# Antibody substitutions at an E. coli autotransporter surface

A loop methionine, flexible and hydrophobic, marks this site on an Escherichia coli autotransporter. Charged and aromatic loop residues lie nearby, along with strands bearing alanine, isoleucine and leucine. The binder is an antibody Fv. All structures and binding outcomes here are computed predictions, and none comes from an assay.

Target sequence: MATALYSPIALASTVEYGETVDGVVLEKDIQLVYGTANNTKINPGGEQHIKEFGVSSNTEIKGGYQYIEMNGTAEYSVLNDGYQIVQMGGAANQTTLNNGVLQVYGAANDPTIKGGRLIVEKDGITVLAAIEKGGLLEVKEGD

Starting Fv: VH: EVQLQQSGPELVQPGASVKISCKTSGYPSDKYYIHWVKQSHGKSLEWIGGIYNANDKTSYKQSFKDKATLTVDKSSSTAYMELNSLTSEDSAVYYCATYSLDYWGQGTLVTVSA VL: DILLTQSPAILSVSPGERVSFSCRASQSVGHFLHWFQQRINGSPRLLIEYALFPLSGIPSRFSGSGSGTDFTLTINSVESEDIADYYCQQTTQDPLTFGSGTKLEIK

In silico complex, binder last:
Amino acid sequence: MATALYSPIALASTVEYGETVDGVVLEKDIQLVYGTANNTKINPGGEQHIKEFGVSSNTEIKGGYQYIEMNGTAEYSVLNDGYQIVQMGGAANQTTLNNGVLQVYGAANDPTIKGGRLIVEKDGITVLAAIEKGGLLEVKEGD
Amino acid sequence: EVQLQQSGPELVQPGASVKISCKTSGYPSDKYYIHWVKQSHGKSLEWIGGIYNANDKTSYKQSFKDKATLTVDKSSSTAYMELNSLTSEDSAVYYCATYSLDYWGQGTLVTVSA
Amino acid sequence: DILLTQSPAILSVSPGERVSFSCRASQSVGHFLHWFQQRINGSPRLLIEYALFPLSGIPSRFSGSGSGTDFTLTINSVESEDIADYYCQQTTQDPLTFGSGTKLEIK
Repeated sequence: MATALYSPIALASTVEYGETVDGVVLEKDIQLVYGTANNTKINPGGEQHIKEFGVSSNTEIKGGYQYIEMNGTAEYSVLNDGYQIVQMGGAANQTTLNNGVLQVYGAANDPTIKGGRLIVEKDGITVLAAIEKGGLLEVKEGD
Repeated sequence: EVQLQQSGPELVQPGASVKISCKTSGYPSDKYYIHWVKQSHGKSLEWIGGIYNANDKTSYKQSFKDKATLTVDKSSSTAYMELNSLTSEDSAVYYCATYSLDYWGQGTLVTVSA
Repeated sequence: DILLTQSPAILSVSPGERVSFSCRASQSVGHFLHWFQQRINGSPRLLIEYALFPLSGIPSRFSGSGSGTDFTLTINSVESEDIADYYCQQTTQDPLTFGSGTKLEIK
């Protein structure tokens, strides 16, 4: 009979430099990625933080947050709901945006926008964006 | 092993300018961001601003916009902060730090003689 | 600017005691709250990022908790090497801001 006292400390994991993890599902969890995270699923309440030199590949965002920090990279993410936030110096390459918000302070390269909102903030860059019926592009001025 | 090496202490007259250097070594990319932080004796840390060496983009706390100028020399991996029109209120230790604030220089003491 | 208020200004405890440091933000910062240690004559050292994550190499006696506006840094069993100033810091918006600090003393 142990009372499971839930600490306010959220469940958390770190992918260390040189480490690779595969298939993690984030539900009310926070993942810090200094190494490589493949095939992560981010459900509502989940957060993936791609740190400097960290790489994610094939992340599915289903209602949570993916943050891409300076010198961090996300490849082939699929945003079905929730947020992909690309900080200054971060890069999101070949993101498919089906719904939710892709917010860009850094670089979004070759995104495909099938729905939802692509927001290019001050000094953000998008290259070769493919905007399909149902997608919204919003560009905010740098001055 | 990332290291930030700052220039040595400065003793300067009121009204003068000083230029502090911060040399980065061991960083695994040639593109990085340097924060600058002020700490007056016995007081907390105060963010001044930062600079991204890839495009020289700067950000400043409003109170430092007319006080500090941030530059980089990419060929020498050195960031600089120039403080102008020095007063006794500028006497402090000044730090540089990497983007994630996980690597810090050793600090540069600036003393403005009264 | 987001104001971070730390209390108390000074904590005096005996070796082996549990100690907690409080940080309150003037508006929500989510989990974007970080903790630093600064020993006398030393540079700041990042201890905890995102309120919850000790950096690699940080002793396990250090932990962080909280989100939004109320945050706590805890040292389970204080050791003499923990004598330092402790600062919280937020990264939700520019300007980045630090708390006023709490000095830890050992009785």

Numbering is sequential along each chain. Binder residues are labelled heavy-chain or light-chain, and unlabelled residues belong to the target. Each mutant is built on the running best, initially the starting Fv.

## 1. Heavy-chain Y52N

With heavy-chain Y52N in place, the binder is predicted to fall far short of the running best. In CDR-H2, heavy-chain Tyr52 lies against Met70, Met88 and Gly89, whereas the asparagine only grazes the methionines. In this pose, the small amide seems to give up the ring's hydrophobic contact without finding a polar partner.

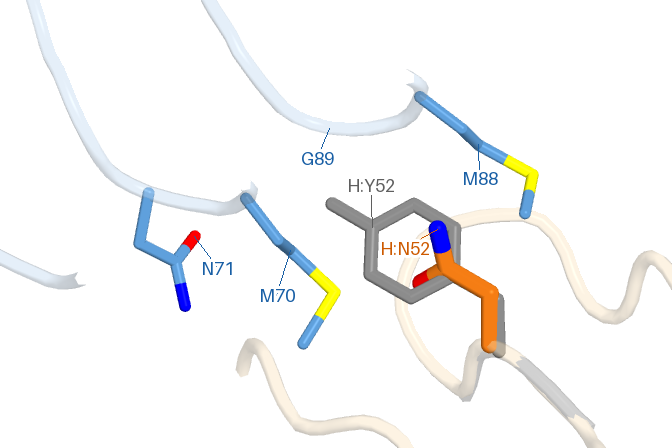
Heavy-chain Y52N beside Met70, Asn71, Met88 and Gly89, with the old side chain gray, the new one orange and target residues blue. Each close-up shows one of several predicted models, with close polar atoms joined by dashes; the discussion ignores those that don't recur across predictions.

## 2. Heavy-chain S29N and Y52D

For heavy-chain S29N with Y52D, the predicted outcome is much looser binding than the running best. Heavy-chain Ser29, in CDR-H1, originally touches Phe53, and heavy-chain Tyr52 covers the methionines. The mutant cannot be placed reliably, so its contacts are unknown. A carboxylate beside methionines could be costly, but the substitutions cannot be separated.

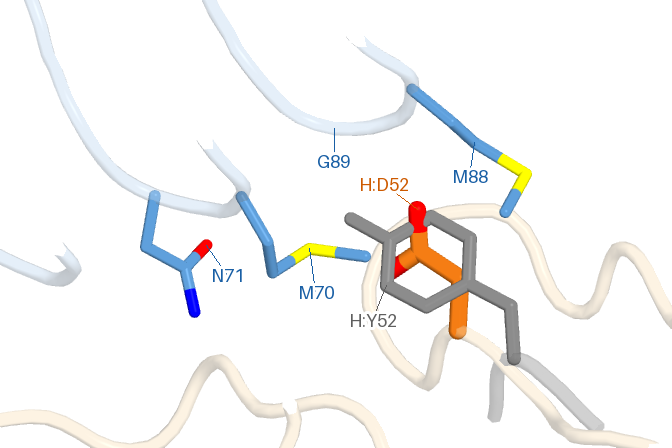
Heavy-chain Y52D near Met70, Asn71, Met88 and Gly89.

## 3. Heavy-chain S29F and light-chain Y50F

Judged against the running best, the heavy-chain S29F and light-chain Y50F mutant has a far looser predicted hold. Light-chain Tyr50, in CDR-L2, rests on Leu32, His49 and Lys51 and hydrogen-bonds to Lys51 and Glu69. Phenylalanine lacks its hydroxyl, while the heavy-chain substitution adds bulk beside Phe53. Either might hurt, and no dependable pose emerges to distinguish them.

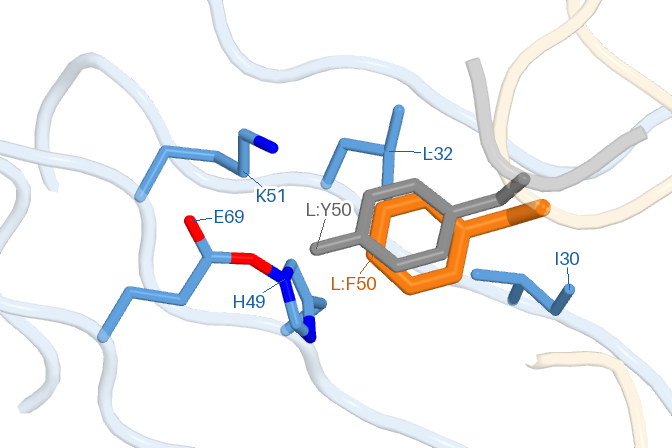
Light-chain Y50F with Ile30, Leu32, His49, Lys51 and Glu69.

## 4. Heavy-chain D102N

With heavy-chain D102N in place, the binder is predicted to outperform the running best. Neither side chain at this CDR-H3 position touches the target consistently, and heavy-chain Lys57 loses a like-charge approach to Lys122. Removing a negative charge may suit a glutamate-rich site, though the local contacts do not explain the gain. D102N is carried forward.

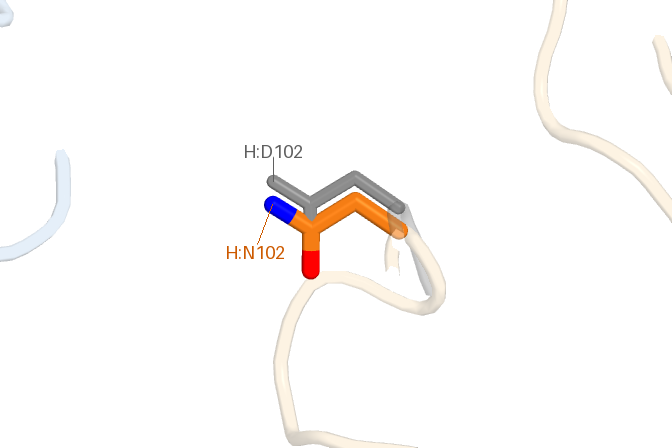
Heavy-chain D102N, with no target residue close enough to draw.

## 5. Heavy-chain Y33L and light-chain F53Y

Heavy-chain Y33L with light-chain F53Y likely binds much more loosely than the running best, by prediction. Heavy-chain Tyr33 sits on Met70 and Met88, while the leucine meets Glu52, Phe53, Met70 and Asn71 in a shifted pose. Light-chain Phe53 covers Ala12, Ser13, Ile30 and Leu32, but the tyrosine reaches only Ala10 and Ile30. New heavy-chain contacts with Tyr17 apparently fail to compensate for the rearrangement.

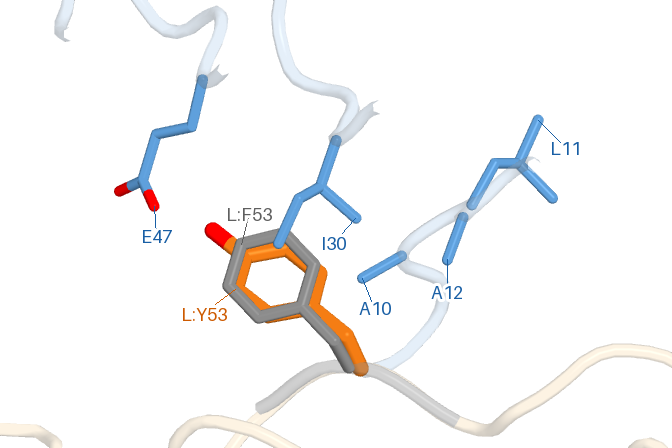
Light-chain F53Y near Ala10, Ala12 and Ile30, with the old binder overlaid on the new pose.

## 6. Heavy-chain Y99E and light-chain Y50F

Against the running best, the modelled hold of heavy-chain Y99E with light-chain Y50F is far looser. The CDR-H3 glutamate keeps the tyrosine's contact with Met70 but brings a negative charge close to Glu69. Light-chain Phe50 retains the ring contacts and loses the hydrogen bonds to Lys51 and Glu69. Both substitutions plausibly worsen the surroundings of Glu69.

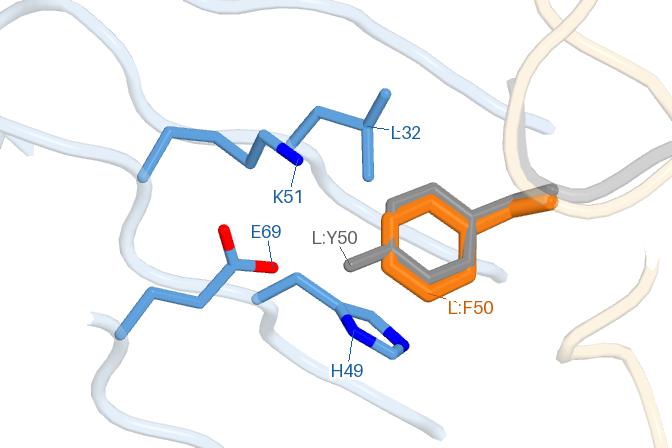
Light-chain Y50F beside Leu32, His49, Lys51 and Glu69.

## 7. Light-chain H31N and F53Y

With light-chain H31N and F53Y in place, the binder is expected to underperform the running best by a wide margin. In CDR-L1, light-chain His31 leans on Ile30, while the asparagine only brushes Ile30 and Glu47. Light-chain Tyr53 hydrogen-bonds to the Ile30 backbone but leaves Ala12 and Leu32. The pose moves, and heavy-chain Tyr27 loses its hydrogen bond to Glu52. Both F53Y mutants abandon the same nonpolar residues, hinting that a hydroxyl fits poorly there, though neither isolates it.

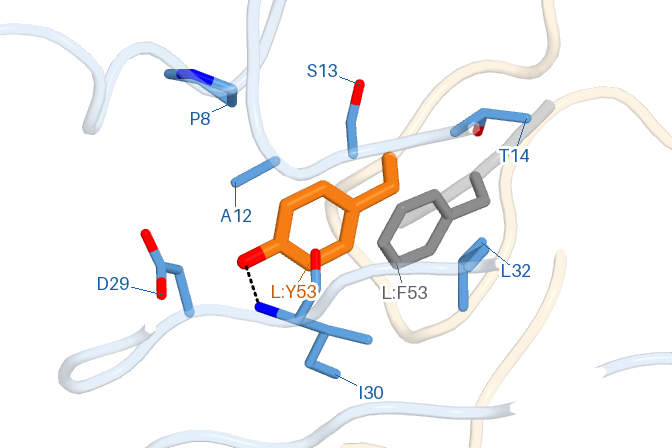
Light-chain F53Y among Ala12, Ser13, Asp29, Ile30 and Leu32.

## 8. Heavy-chain Y33K and Y99M

For heavy-chain Y33K with Y99M, the prediction is far weaker binding than the running best. Both original tyrosines press against Met70, and the mutant has no trustworthy pose. Replacing these rings with flexible chains, one of them charged, probably dismantles the methionine's aromatic cover.

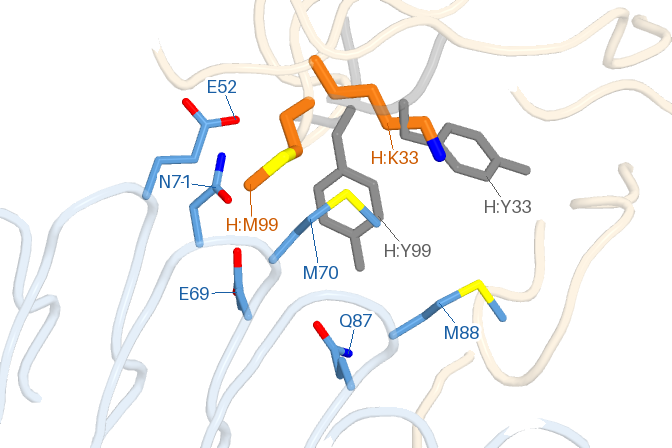
Heavy-chain Y33K and Y99M around Glu52, Glu69, Met70 and Met88.

## 9. Light-chain F53V

Judged against the running best, the light-chain F53V mutant's predicted hold is looser. Valine keeps Ala12 and Leu32 but lacks the phenylalanine's reach to Ser13 and Ile30. Light-chain Tyr50 also stops resting on Lys51. The smaller side chain suits the nonpolar patch, yet here it seems to lose surface with nothing in return.

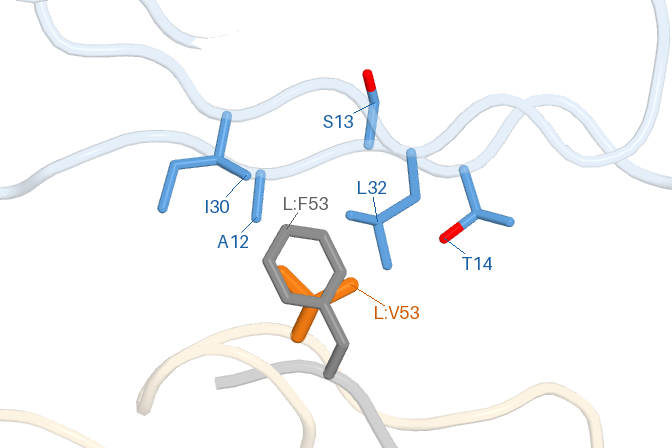
Light-chain F53V beside Ala12, Ser13, Ile30 and Leu32.

## 10. Heavy-chain S29N

With heavy-chain S29N in place, the binder is predicted to underperform the running best. The asparagine preserves the serine's contact with Phe53 and adds a hydrogen bond to Asn71. These contacts do not account for the loss, but they show that an extra hydrogen bond need not improve a design.

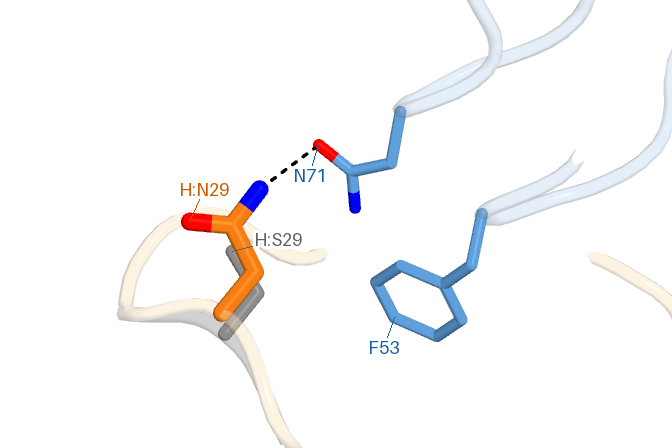
Heavy-chain S29N with Phe53 and Asn71.

## 11. Heavy-chain P28D and S100R

The computed outcome for heavy-chain P28D with S100R is much looser binding than the running best. Heavy-chain Pro28 touches Phe53, and heavy-chain Ser100 lies just within reach of Glu52 and Glu69. The mutant's placement is uncertain. Arginine could complement those glutamates but may be too large, and losing proline may loosen CDR-H1.

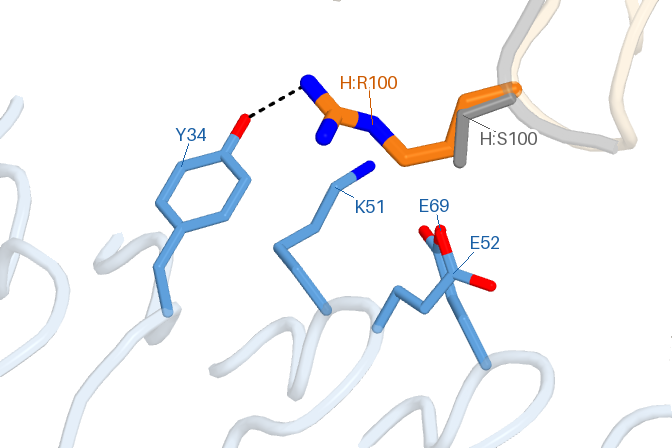
Heavy-chain S100R near Tyr34, Lys51, Glu52 and Glu69.

## 12. Heavy-chain S29N and light-chain T91R

Relative to the running best, heavy-chain S29N with light-chain T91R has a far looser modelled hold. Heavy-chain Asn29 touches Phe53 as the serine does, this time without bonding to Asn71. Light-chain position 91, in CDR-L3, makes no lasting target contact before or after, but light-chain Tyr50 loses its packing against Lys51. Since S29N alone costs less, the arginine probably adds an indirect penalty.

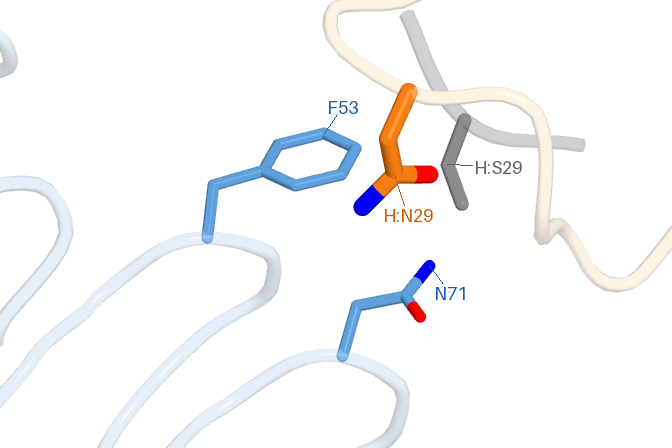
Heavy-chain S29N beside Phe53 and Asn71.

## 13. Heavy-chain Y27L and Y52N

With heavy-chain Y27L and Y52N in place, the binder is predicted to outperform the running best. Heavy-chain Leu27 keeps the tyrosine's contact with Phe53 but drops its hydrogen bond to Glu52. Heavy-chain Asn52 keeps Met70, gives up Met88 and hydrogen-bonds to Asn71.

The pose shifts, bringing heavy-chain Pro28 onto Tyr17 and heavy-chain Tyr32 onto Phe53, while heavy-chain Tyr33 gains a backbone hydrogen bond to Glu52. Y52N fares badly alone on the starting Fv, so its value seems to depend on this setting, where the amide finds a partner. Both substitutions are carried forward.

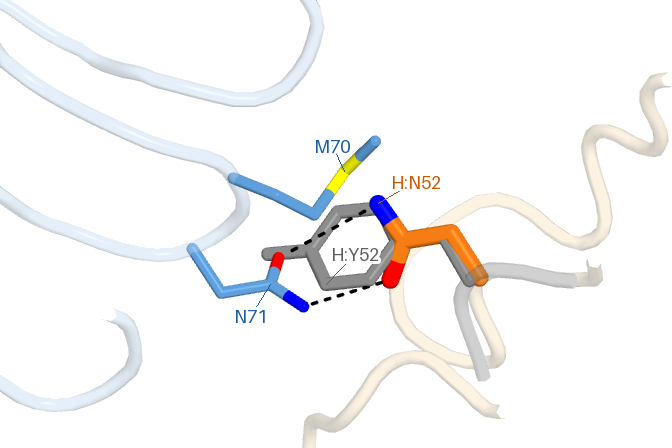
Heavy-chain Y52N with Met70 and Asn71, with the old binder overlaid on the new pose.

## 14. Heavy-chain Y33W and Y103W

For heavy-chain Y33W with Y103W, predicted binding is far looser than the running best. Heavy-chain Tyr33 engages Glu52 and Met70, and heavy-chain Tyr103 lies against Tyr17. No reliable pose is found with the tryptophans. Their larger rings may not fit, although either one could be responsible.

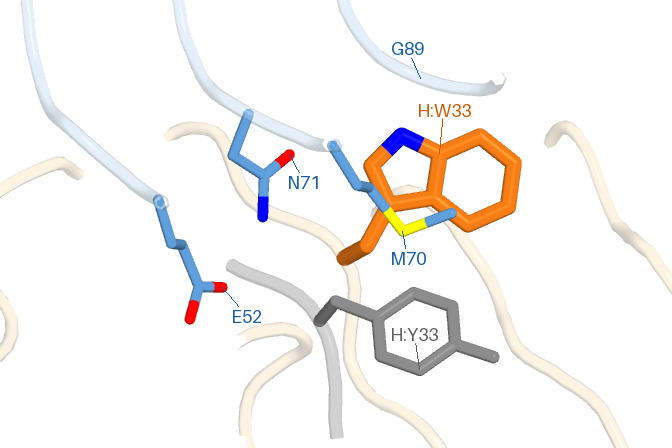
Heavy-chain Y33W near Glu52, Met70, Asn71 and Gly89.

## 15. Light-chain F53V and L55R

Judged against the running best, the light-chain F53V and L55R mutant's predicted hold is firmer. Light-chain Phe53 now touches Ala10, Leu11, Ala12 and Ile30, and the valine settles on Ala12 and Leu32. Light-chain Leu55 has no stable target contact, whereas the arginine forms a salt bridge with Glu16 and lies against Tyr34. Heavy-chain Ser100 and light-chain Glu49 also gain packing against Tyr34.

The salt bridge is a plausible source of the gain, since F53V alone loses ground earlier. That comparison uses a different background, however, and L55R is never tested alone. Both substitutions are carried forward.

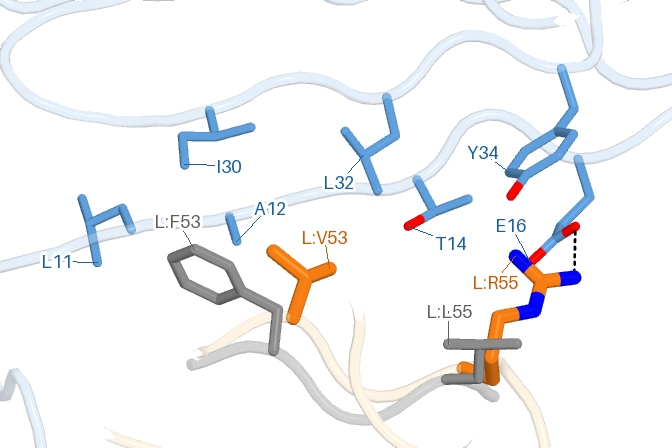
Light-chain F53V and L55R with Ala12, Glu16, Leu32 and Tyr34.

## 16. Heavy-chain T98H and light-chain V53L

With heavy-chain T98H and light-chain V53L in place, the binder is predicted to trail the running best badly. Heavy-chain Thr98 only skims Glu52, while light-chain Val53 sits on Ala12 and Leu32. Both replacements are larger and might disturb the fit, but without a credible pose the cause stays open.

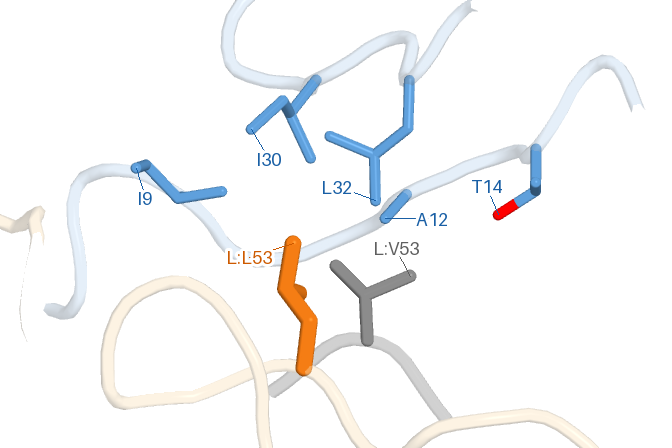
Light-chain V53L near Ala12, Thr14, Ile30 and Leu32.

## 17. Heavy-chain S100I

The predicted outcome for heavy-chain S100I is much looser binding than the running best. Isoleucine keeps the serine's contact with Tyr34 and adds Lys51. However, heavy-chain Asn102 loses its hydrogen bond to Tyr17, heavy-chain Tyr103 leaves that ring, and light-chain Glu49 no longer rests on Tyr34. The branched side chain seems to wedge its neighbours away from the target.

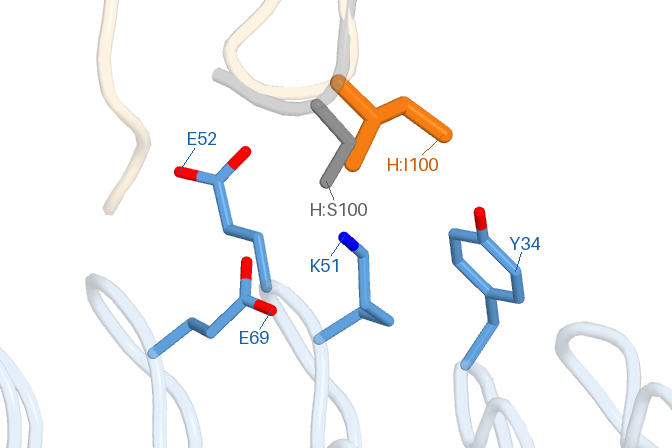
Heavy-chain S100I with Tyr34, Lys51, Glu52 and Glu69.

## The final design

The overall best is mutant 15, combining heavy-chain Y27L, Y52N and D102N with light-chain F53V and L55R. It is predicted to bind far better than the starting Fv, and its interface is modelled with confidence.

Final Fv: VH: EVQLQQSGPELVQPGASVKISCKTSGLPSDKYYIHWVKQSHGKSLEWIGGINNANDKTSYKQSFKDKATLTVDKSSSTAYMELNSLTSEDSAVYYCATYSLNYWGQGTLVTVSA VL: DILLTQSPAILSVSPGERVSFSCRASQSVGHFLHWFQQRINGSPRLLIEYALVPRSGIPSRFSGSGSGTDFTLTINSVESEDIADYYCQQTTQDPLTFGSGTKLEIK

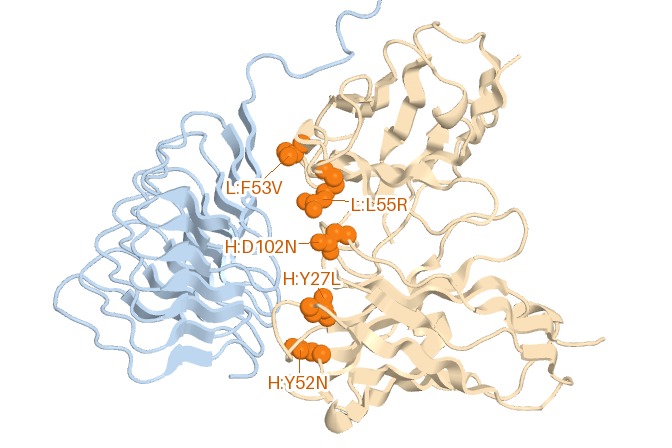
The final complex, with the target pale blue, the binder pale orange and side chains that differ from the start as orange spheres.

## What this target wants

The predictions favor aromatic cover for Met70 from heavy-chain Tyr33 and Tyr99, whose backbones also hydrogen-bond to Glu52. Heavy-chain Leu27, Pro28, Ser29 and Tyr32 surround Phe53. Heavy-chain Asn52 is favored alongside Leu27, where it reaches Asn71. Neutral heavy-chain Asn102 and aromatic Tyr103 engage Tyr17.

Across the strands, the favored design keeps light-chain Phe32 against His49 and Tyr67, and light-chain Tyr50 with its hydroxyl available to Lys51 and Glu69. It pairs nonpolar light-chain Val53, on Ala12 and Leu32, with positively charged light-chain Arg55 beside Glu16.

The predictions disfavor enlarging heavy-chain Ser29 or Ser100. On evidence from paired substitutions only, they also disfavor negative charge near Glu69, tyrosine at light-chain position 53, and replacing heavy-chain Tyr33, heavy-chain Tyr99 or light-chain Tyr50. Context matters, since heavy-chain Y52N and light-chain F53V each lose alone yet belong to the best predicted combination.